# Design review: a minibinder for a bacteriocin transport accessory protein

The target was a bacteriocin transport accessory protein from Carnobacteriaceae.

Target sequence: MSVSPQEFLQLAESFNEVTPEKAEELLEAGQGSIVFVGRETCPFCCQFIPRLHQVAQDQDLTINFLHSQHPDYLEAISDFREKYEVPTVPALLYSDDSTDGVKSVSDSSMSEADIKSFINL

Starting binder sequence: SGKVRELFEELKEKNIDRLVKLSDEQLMEAYEEISGKFLRERLKRGEITLREAMKMQDEFDTELMRRMMEAQQ

Predicted starting complex, target first:
């Protein structure tokens, strides 16, 4: 089920919005941080966010949200996406002790179960 | 698909007019292929940069969103 751009923004309000620098800091710490990269003007992001939001609520997770076109950080967002190999949005990034670095996936079709598996739940 | 390959070459040449000319079905089919494995394979082969892949998605998103907004009238 897909949401409108306005509904996307409403759901994203429950997330912790971060800068590219903060997102990198969280991921490199390797302590189970989850970063979602997307925007309300991307149709597949609007398709993905309700499933991500449901997982976050069900599992009591903090989602760190990096808006993929935040006007203050356009070059830093591009650098971040190059570093972590994020060619399309929506994307999830995750790291913990078991991941041996930062994992990323760009796949708007992930089910709730796929999302949980990606973040080691 | 040959449609996605043709669009890829046109976007590399900055000829974005062709997205506007696609039917809704053609555009959605191309967008699904782009967001799947097409861009990943091209990146691995060195045929595009990651920034080019990001721009290609941005062009498709813009046209799809434009059509969705028109349909709401």
């Amino acid at each position: 089920m897909s949401v409108s751009p306005q509904e996307f923004l409403q759901l994203a309000e429950s997330f912790n919005e971060v800068t590219p620098e903060k997102a990198e800091e969280l991921l490199e710490a390797g302590q189970g941080s989850i970063v979602f990269v997307g925007r309300e003007t991307c149709p597949f992001c609007c398709q993905f966010i309700p499933r991500l939001h449901q997982v976050a609520q069900d599992q009591d997770l903090t989602i760190n949200f990096l808006h993929s076109q935040h006007p203050d950080y356009l070059e830093a967002i591009s650098d971040f996406r190059e570093k972590y190999e994020v060619p399309t949005v929506p994307a999830l990034l995750y790291s913990d002790d078991s991941t041996d670095g930062v994992k990323s996936v760009s796949d708007s079709s992930m089910s709730e179960a796929d999302i949980k598996s990606f973040i080691n739940l | 698909s040959g449609k996605v390959r043709e669009l890829f070459e046109e976007l590399k040449e900055k000829n974005i007019d062709r997205l506007v000319k696609l039917s809704d079905e053609q555009l959605m089919e191309a967008y699904e292929e782009i967001s799947g494995k097409f861009l990943r394979e091209r990146l691995k082969r060195g045929e595009i940069t990651l920034r080019e892949a990001m721009k290609m998605q941005d062009e498709f998103d813009t046209e799809l969103m434009r059509r969705m907004m028109e349909a709401q009238q």

All structures and outcomes here come from comparing computed models, and none was measured.

## Helix 3 beside target residues 39 to 44

Trial 1 made T62S in binder helix 3, where T62 had no steady contact with the target. This binder was predicted to bind about as well as the starting sequence, which remained the working design. S62 found no partner either, so the threonine methyl group probably contributed little.

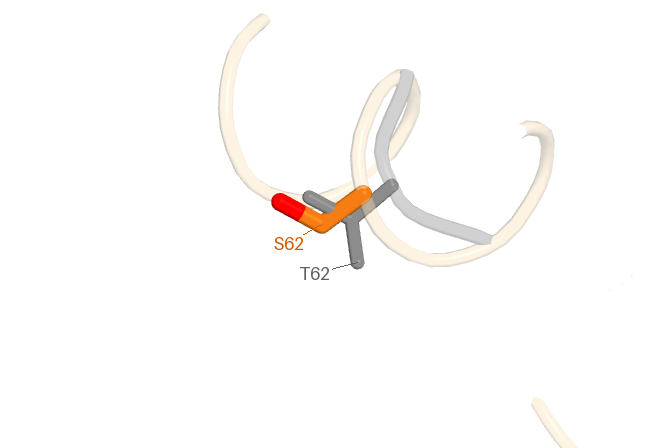
T62S, with no target residue near enough to draw; close-ups show old side chains in gray, new ones in orange and target residues in blue. Here and below, any dashes link polar atoms that lie close in one sampled model; a bond that most other predictions lack is treated as absent in the text.

Trial 2 made Q57N/T62S. Binder Q57 had packed against target T88 and V89 and hydrogen-bonded to the V89 backbone, while T62 had no partner. Under the pair, the modelled interface became stronger, and both substitutions entered the working design. N57 kept only T88, but S62 now hydrogen-bonded to target R39. Binder D58 gained a backbone hydrogen bond with R39 and a salt bridge to target R81, while binder D61 lost its bridge to R39. Since T62S alone had changed little, the shorter residue at 57 may have let this polar network rearrange, perhaps with help from the serine.

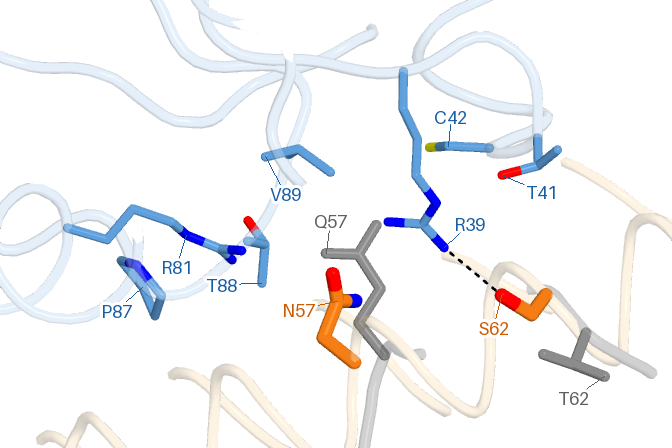
Q57N/T62S with target R39, R81, T88 and V89.

Trial 3 made D61G/M65L. Binder D61 had rested on target C42, and M65 on target P5, T41, C42 and P43. For this variant, predicted affinity declined sharply, and the pair was dropped. No reliable bound arrangement emerged. Glycine may have loosened the helix, or leucine may have lacked methionine's reach, but the effects could not be separated.

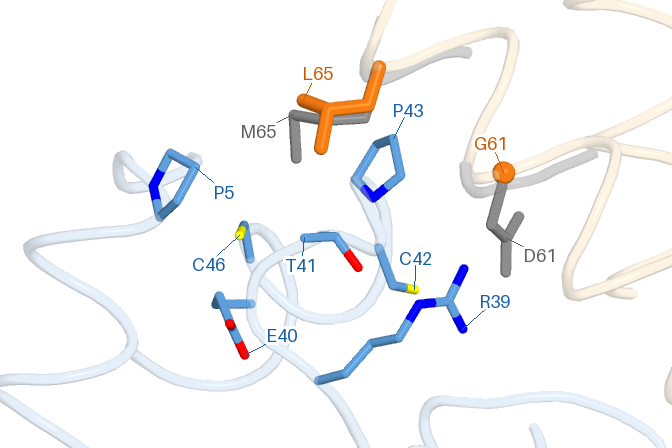
D61G/M65L with target P5, T41, C42 and P43.

Trial 4 made S62R/L64V. Binder S62 had hydrogen-bonded to target R39, and L64 had lain against target P43 and F44. This binder underperformed the working design in predicted binding and was set aside. R62 only grazed target Q69, and V64 reached P43 alone. Losing either the hydrogen bond or the aromatic contact could have been responsible.

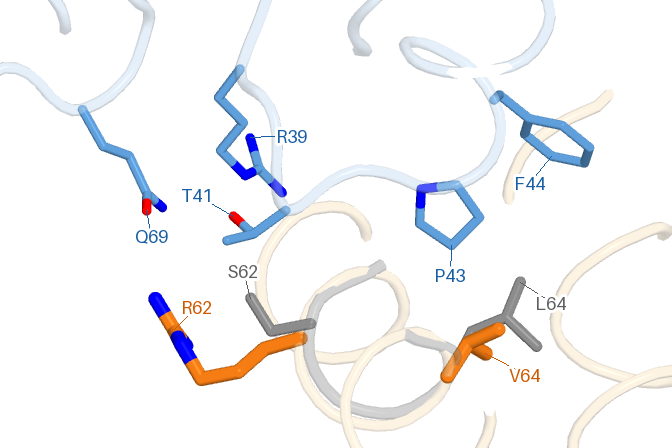
S62R/L64V with target R39, P43, F44 and Q69.

Trial 5 made L64Y, replacing the leucine that touched target P43 and F44. Under this substitution, the computed interface became weaker, so leucine stayed. Y64 touched only P43, and binder D58 and S62 lost their hydrogen bonds with target R39, although D61 regained its salt bridge. The bulky ring may have shifted the helix.

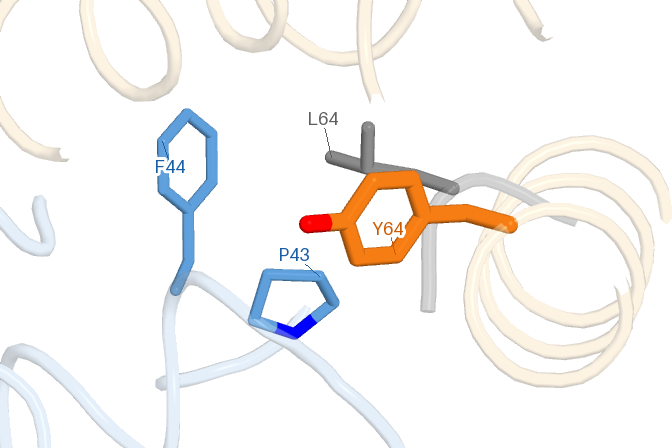
L64Y with target P43 and F44.

## The target's acidic patch and binder helices 1 and 2

Trial 6 made R51Y in helix 3. Binder R51 had formed salt bridges with target E75, D79 and E82 and leaned on S78. For this variant, predicted affinity fell steeply, and arginine was retained. The binder could not be placed with confidence, plausibly because a large, neutral ring suited this cluster of carboxylates poorly.

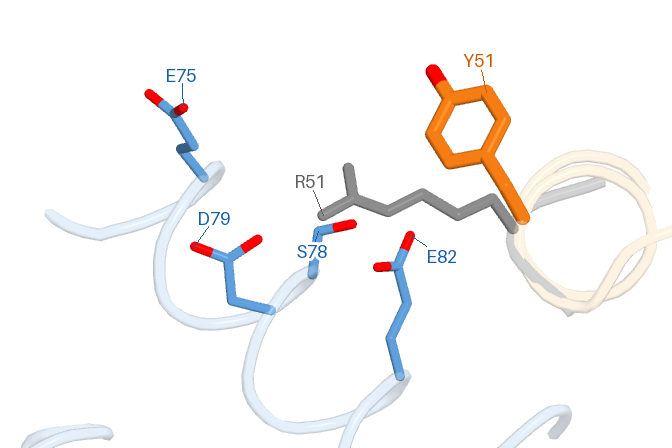
R51Y with target E75, S78, D79 and E82.

Trial 7 made M28F/L64Y. Binder M28, in helix 2, had touched target P43, F44 and Q47, sharing the first two with L64. The binder carrying both was predicted to bind less well than the working design and was not kept. F28 exchanged P43 for target S108 and S109, while Y64 again missed F44 and the hydrogen bonds to target R39 disappeared. L64Y had been unfavorable alone, so the effect of phenylalanine remained unclear.

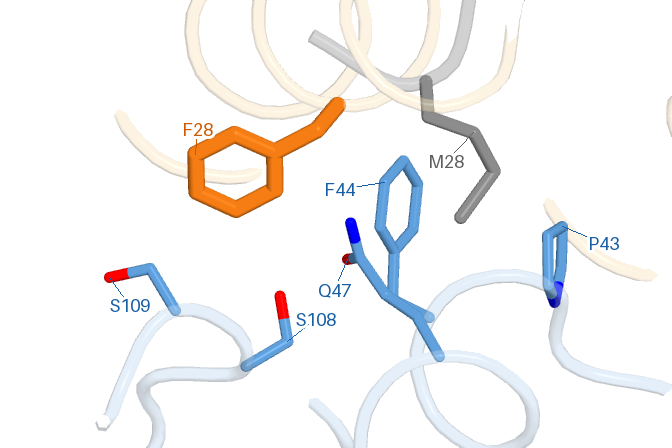
M28F with target P43, F44, Q47, S108 and S109.

Trial 8 made L7Q/L19M in helix 1, where neither leucine had lasting contact with the target. Under the pair, the modelled interface became much stronger, and both were carried forward. Neither new residue engaged the target, but binder L27 now met target F44, and binder M28 reached target S109. An indirect adjustment of helix 2 was possible, though these contacts did not explain so large a gain, and neither substitution was tested alone.

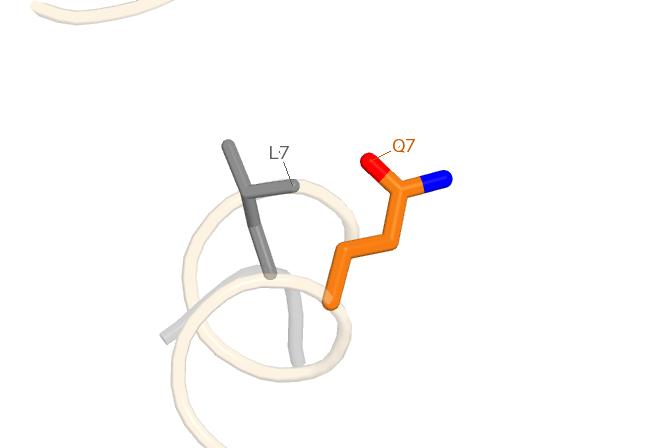
L7Q, with no target residue close enough to be drawn.

Trial 9 made D24N/L50M. Binder D24 had brushed target M1, S2 and Q47, and L50 had sat against target E82 and E85. For this variant, computed affinity declined, and neither substitution was kept. N24 had no stable partner, while M50 added target P87. The two helix 2 contacts gained in trial 8 vanished, which may have outweighed that addition.

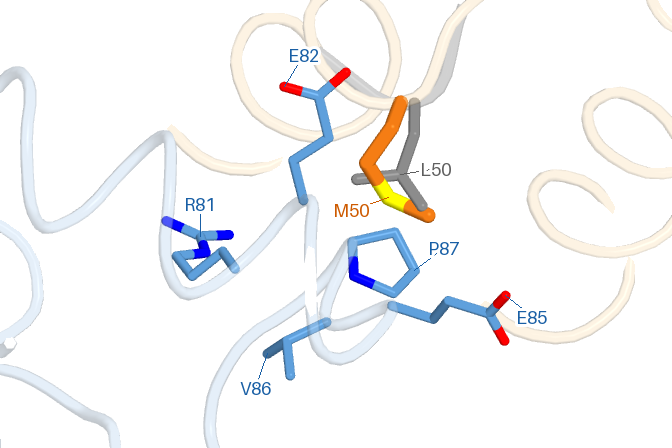
L50M with target E82, E85 and P87.

## The middle of helix 3

Trial 10 made D61E, lengthening the binder side chain that rested on target C42. This binder fell far short of the working design in predicted binding and was discarded. The prediction gave no dependable complex. Because the charge was unchanged, the likely difficulty was fitting a carboxylate that projected farther from the helix.

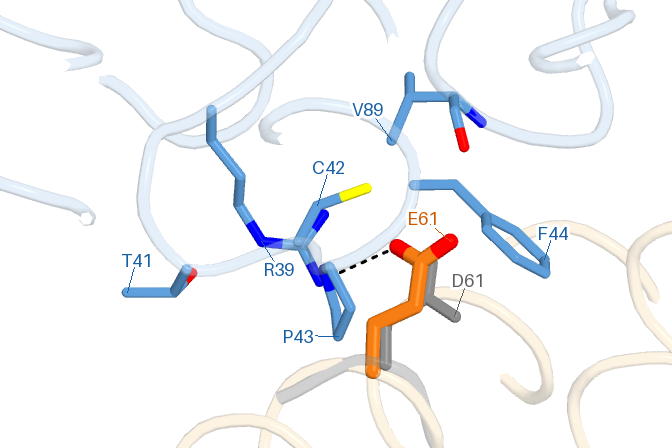
D61E with target R39, C42, F44 and V89.

Trial 11 made N57W/D58W. Binder N57 had touched target T88, and D58 had formed salt bridges with target R39 and R81, plus a backbone hydrogen bond with R39. Under the pair, the predicted interface became much weaker, and both were rejected. No trustworthy binding geometry remained. Two indole rings probably crowded this polar region while removing the charge that paired with the arginines.

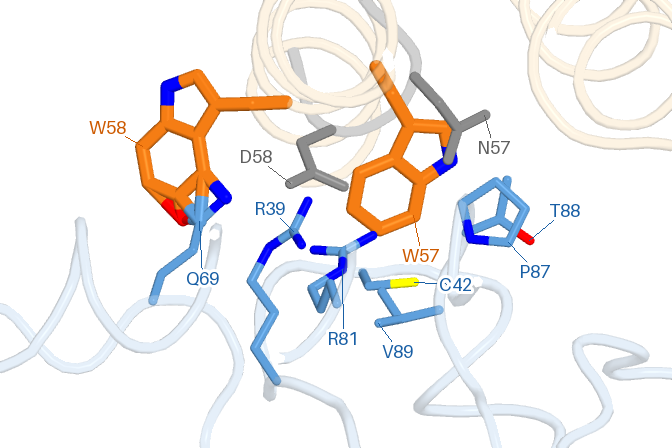
N57W/D58W with target R39, R81, T88 and V89.

Trial 12 made D61I, again replacing the aspartate against target C42. For this variant, predicted affinity dropped markedly, so aspartate stayed. I61 touched target C42 and F44, but binder L64 lost target P43 and binder M65 lost target P5. Helix 2 gained hydrogen bonds, yet its E32 came near the like-charged target D107. The branched side chain may have forced a less favorable seating.

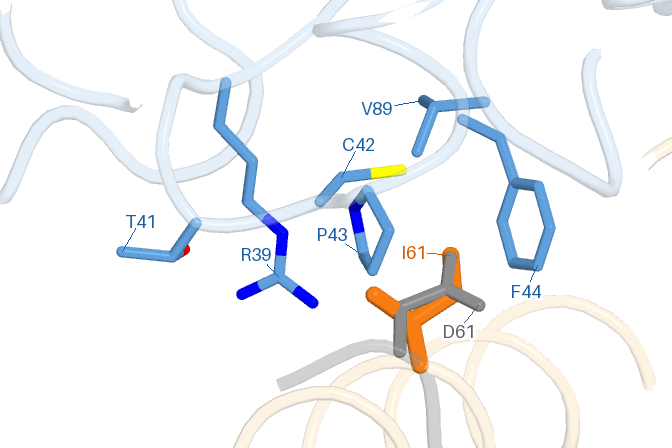
D61I with target C42, P43 and F44.

Trial 13 made L64V alone, shortening the residue that spanned target P43 and F44. This binder was predicted to underperform the working design and went no further. V64 kept only P43. Both valine and tyrosine had now lost F44, suggesting that leucine's length and shape suited that ring.

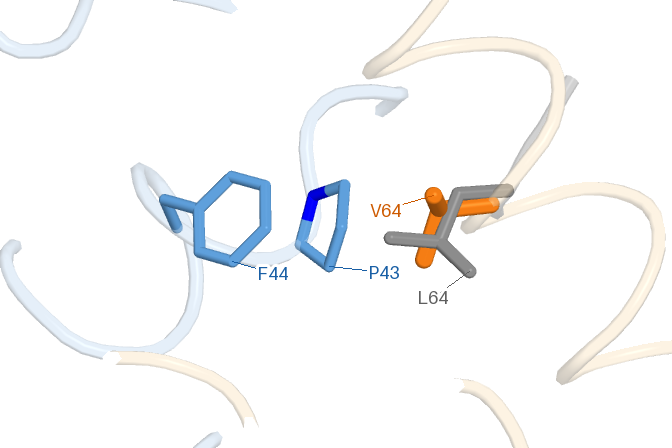
L64V with target P43 and F44.

## Helix 3 from the acidic patch to target C42

Trial 14 made L50R, where leucine had lain against target E82 and E85. Under this substitution, the modelled interface became stronger, and R50 joined the working design. It formed a salt bridge with E85, probably a better match for an acidic surface than a hydrocarbon side chain. Elsewhere, binder D24, M28 and D61 gained packing against target Q47, S108 and F44 respectively, while binder M54 lost target P87 and L64 lost target P43.

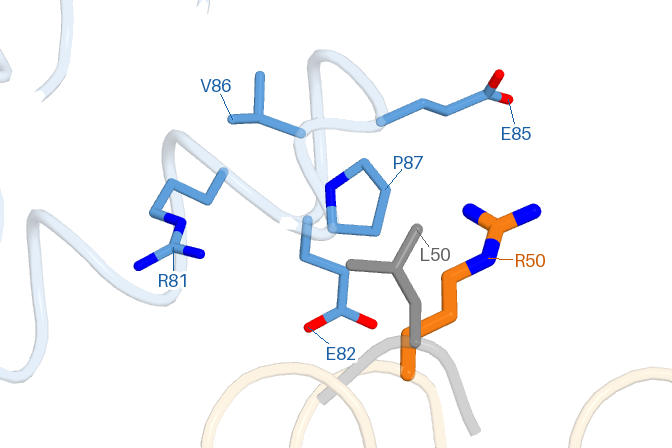
L50R with target E82, E85 and P87.

Trial 15 made D61M, at an aspartate that now touched target C42 and F44. For this variant, expected affinity declined, and the working design stood. M61 kept both contacts and added target P43, but binder N57, L64 and M65 lost target T88, F44 and C42 respectively. As with glutamate and isoleucine, extra bulk seemed hard to accommodate, although flexibility may have softened the penalty.

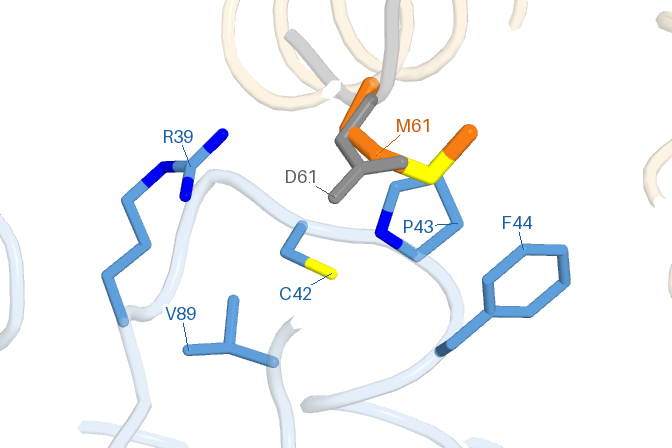
D61M with target C42, P43 and F44.

Trial 16 made Y31D/R51H. Binder Y31 had rested on target F44, and R51 had bridged to target E75, D79 and E82. This binder roughly matched the working design in predicted binding and was not adopted. D31 still touched F44, H51 hydrogen-bonded to target S78 and E82, and binder D24 gained a hydrogen bond to target S2. The salt bridges at 51 thus appeared replaceable in this setting, perhaps because compact histidine made polar contacts where tyrosine had not fitted. The accompanying Y31D and the newly present R50 limited that comparison.

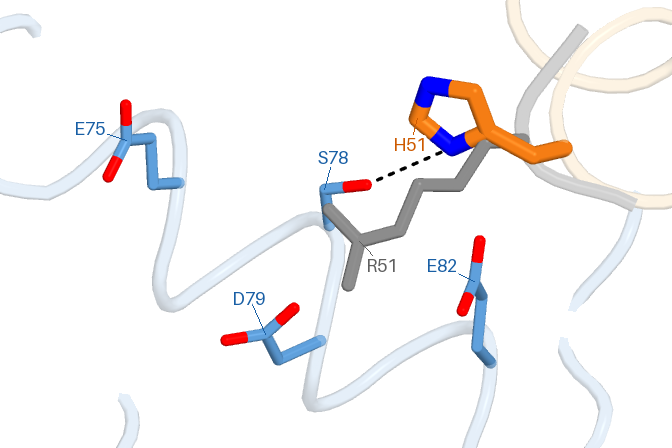
R51H with target E75, S78, D79 and E82.

Trial 17 made M54T/S62Y. Binder M54 had packed against target S78 and R81, and S62 had hydrogen-bonded to target R39. Under the pair, the computed interface became far weaker, and neither was kept. The complex was too uncertain to assign contacts. Threonine may have been too short, or tyrosine too large beside R39.

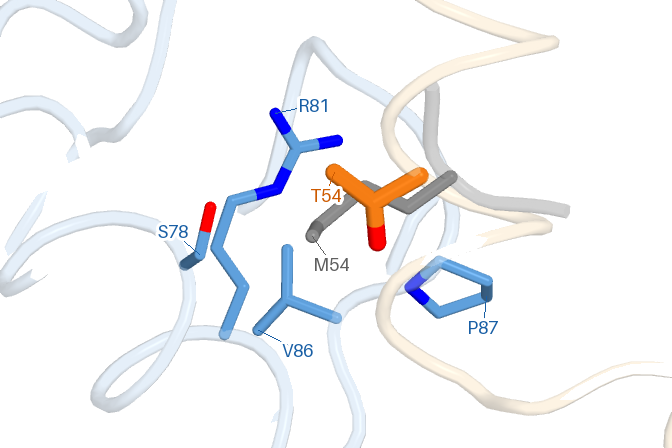
M54T with target S78, R81, V86 and P87.

## The whole interface

The best design came from trial 14 and carried L7Q/L19M/L50R/Q57N/T62S. It was predicted to bind far better than the starting binder, with a confidently modelled interface.

Final binder sequence: SGKVREQFEELKEKNIDRMVKLSDEQLMEAYEEISGKFLRERLKRGEITRREAMKMNDEFDSELMRRMMEAQQ

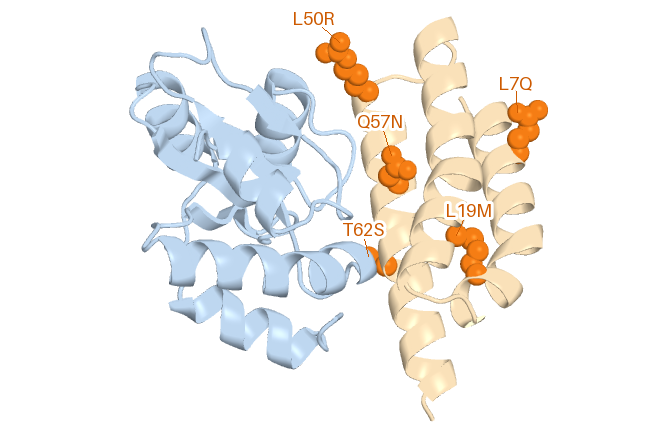
The final complex, with the target in pale blue, the binder in pale orange and side chains that differ from the start as orange spheres.

The predictions favored a binder that covered the target's nonpolar patch around P43 and F44. Binder L27, M28, Y31 and L64 gathered around F44, while M65, M68 and M69 covered the area from target P43 to P5. Leucine suited position 64 better than valine or tyrosine. Away from the interface, Q7 and M19 were favored as a pair, for uncertain reasons.

Along helix 3, the predictions favored complementary charge and compact polar residues. Arginine at 50, with arginine or possibly histidine at 51, suited the target's acidic patch. Binder M54 supplied packing, N57 met target T88, D58 paired with target R39 and R81, and S62 added a hydrogen bond to R39. Position 61 was best left as aspartate, since every variant that replaced it fared worse. The other changes to avoid were tyrosine at 51 and, on the evidence of paired substitutions only, bulky residues at 57, 58 and 62.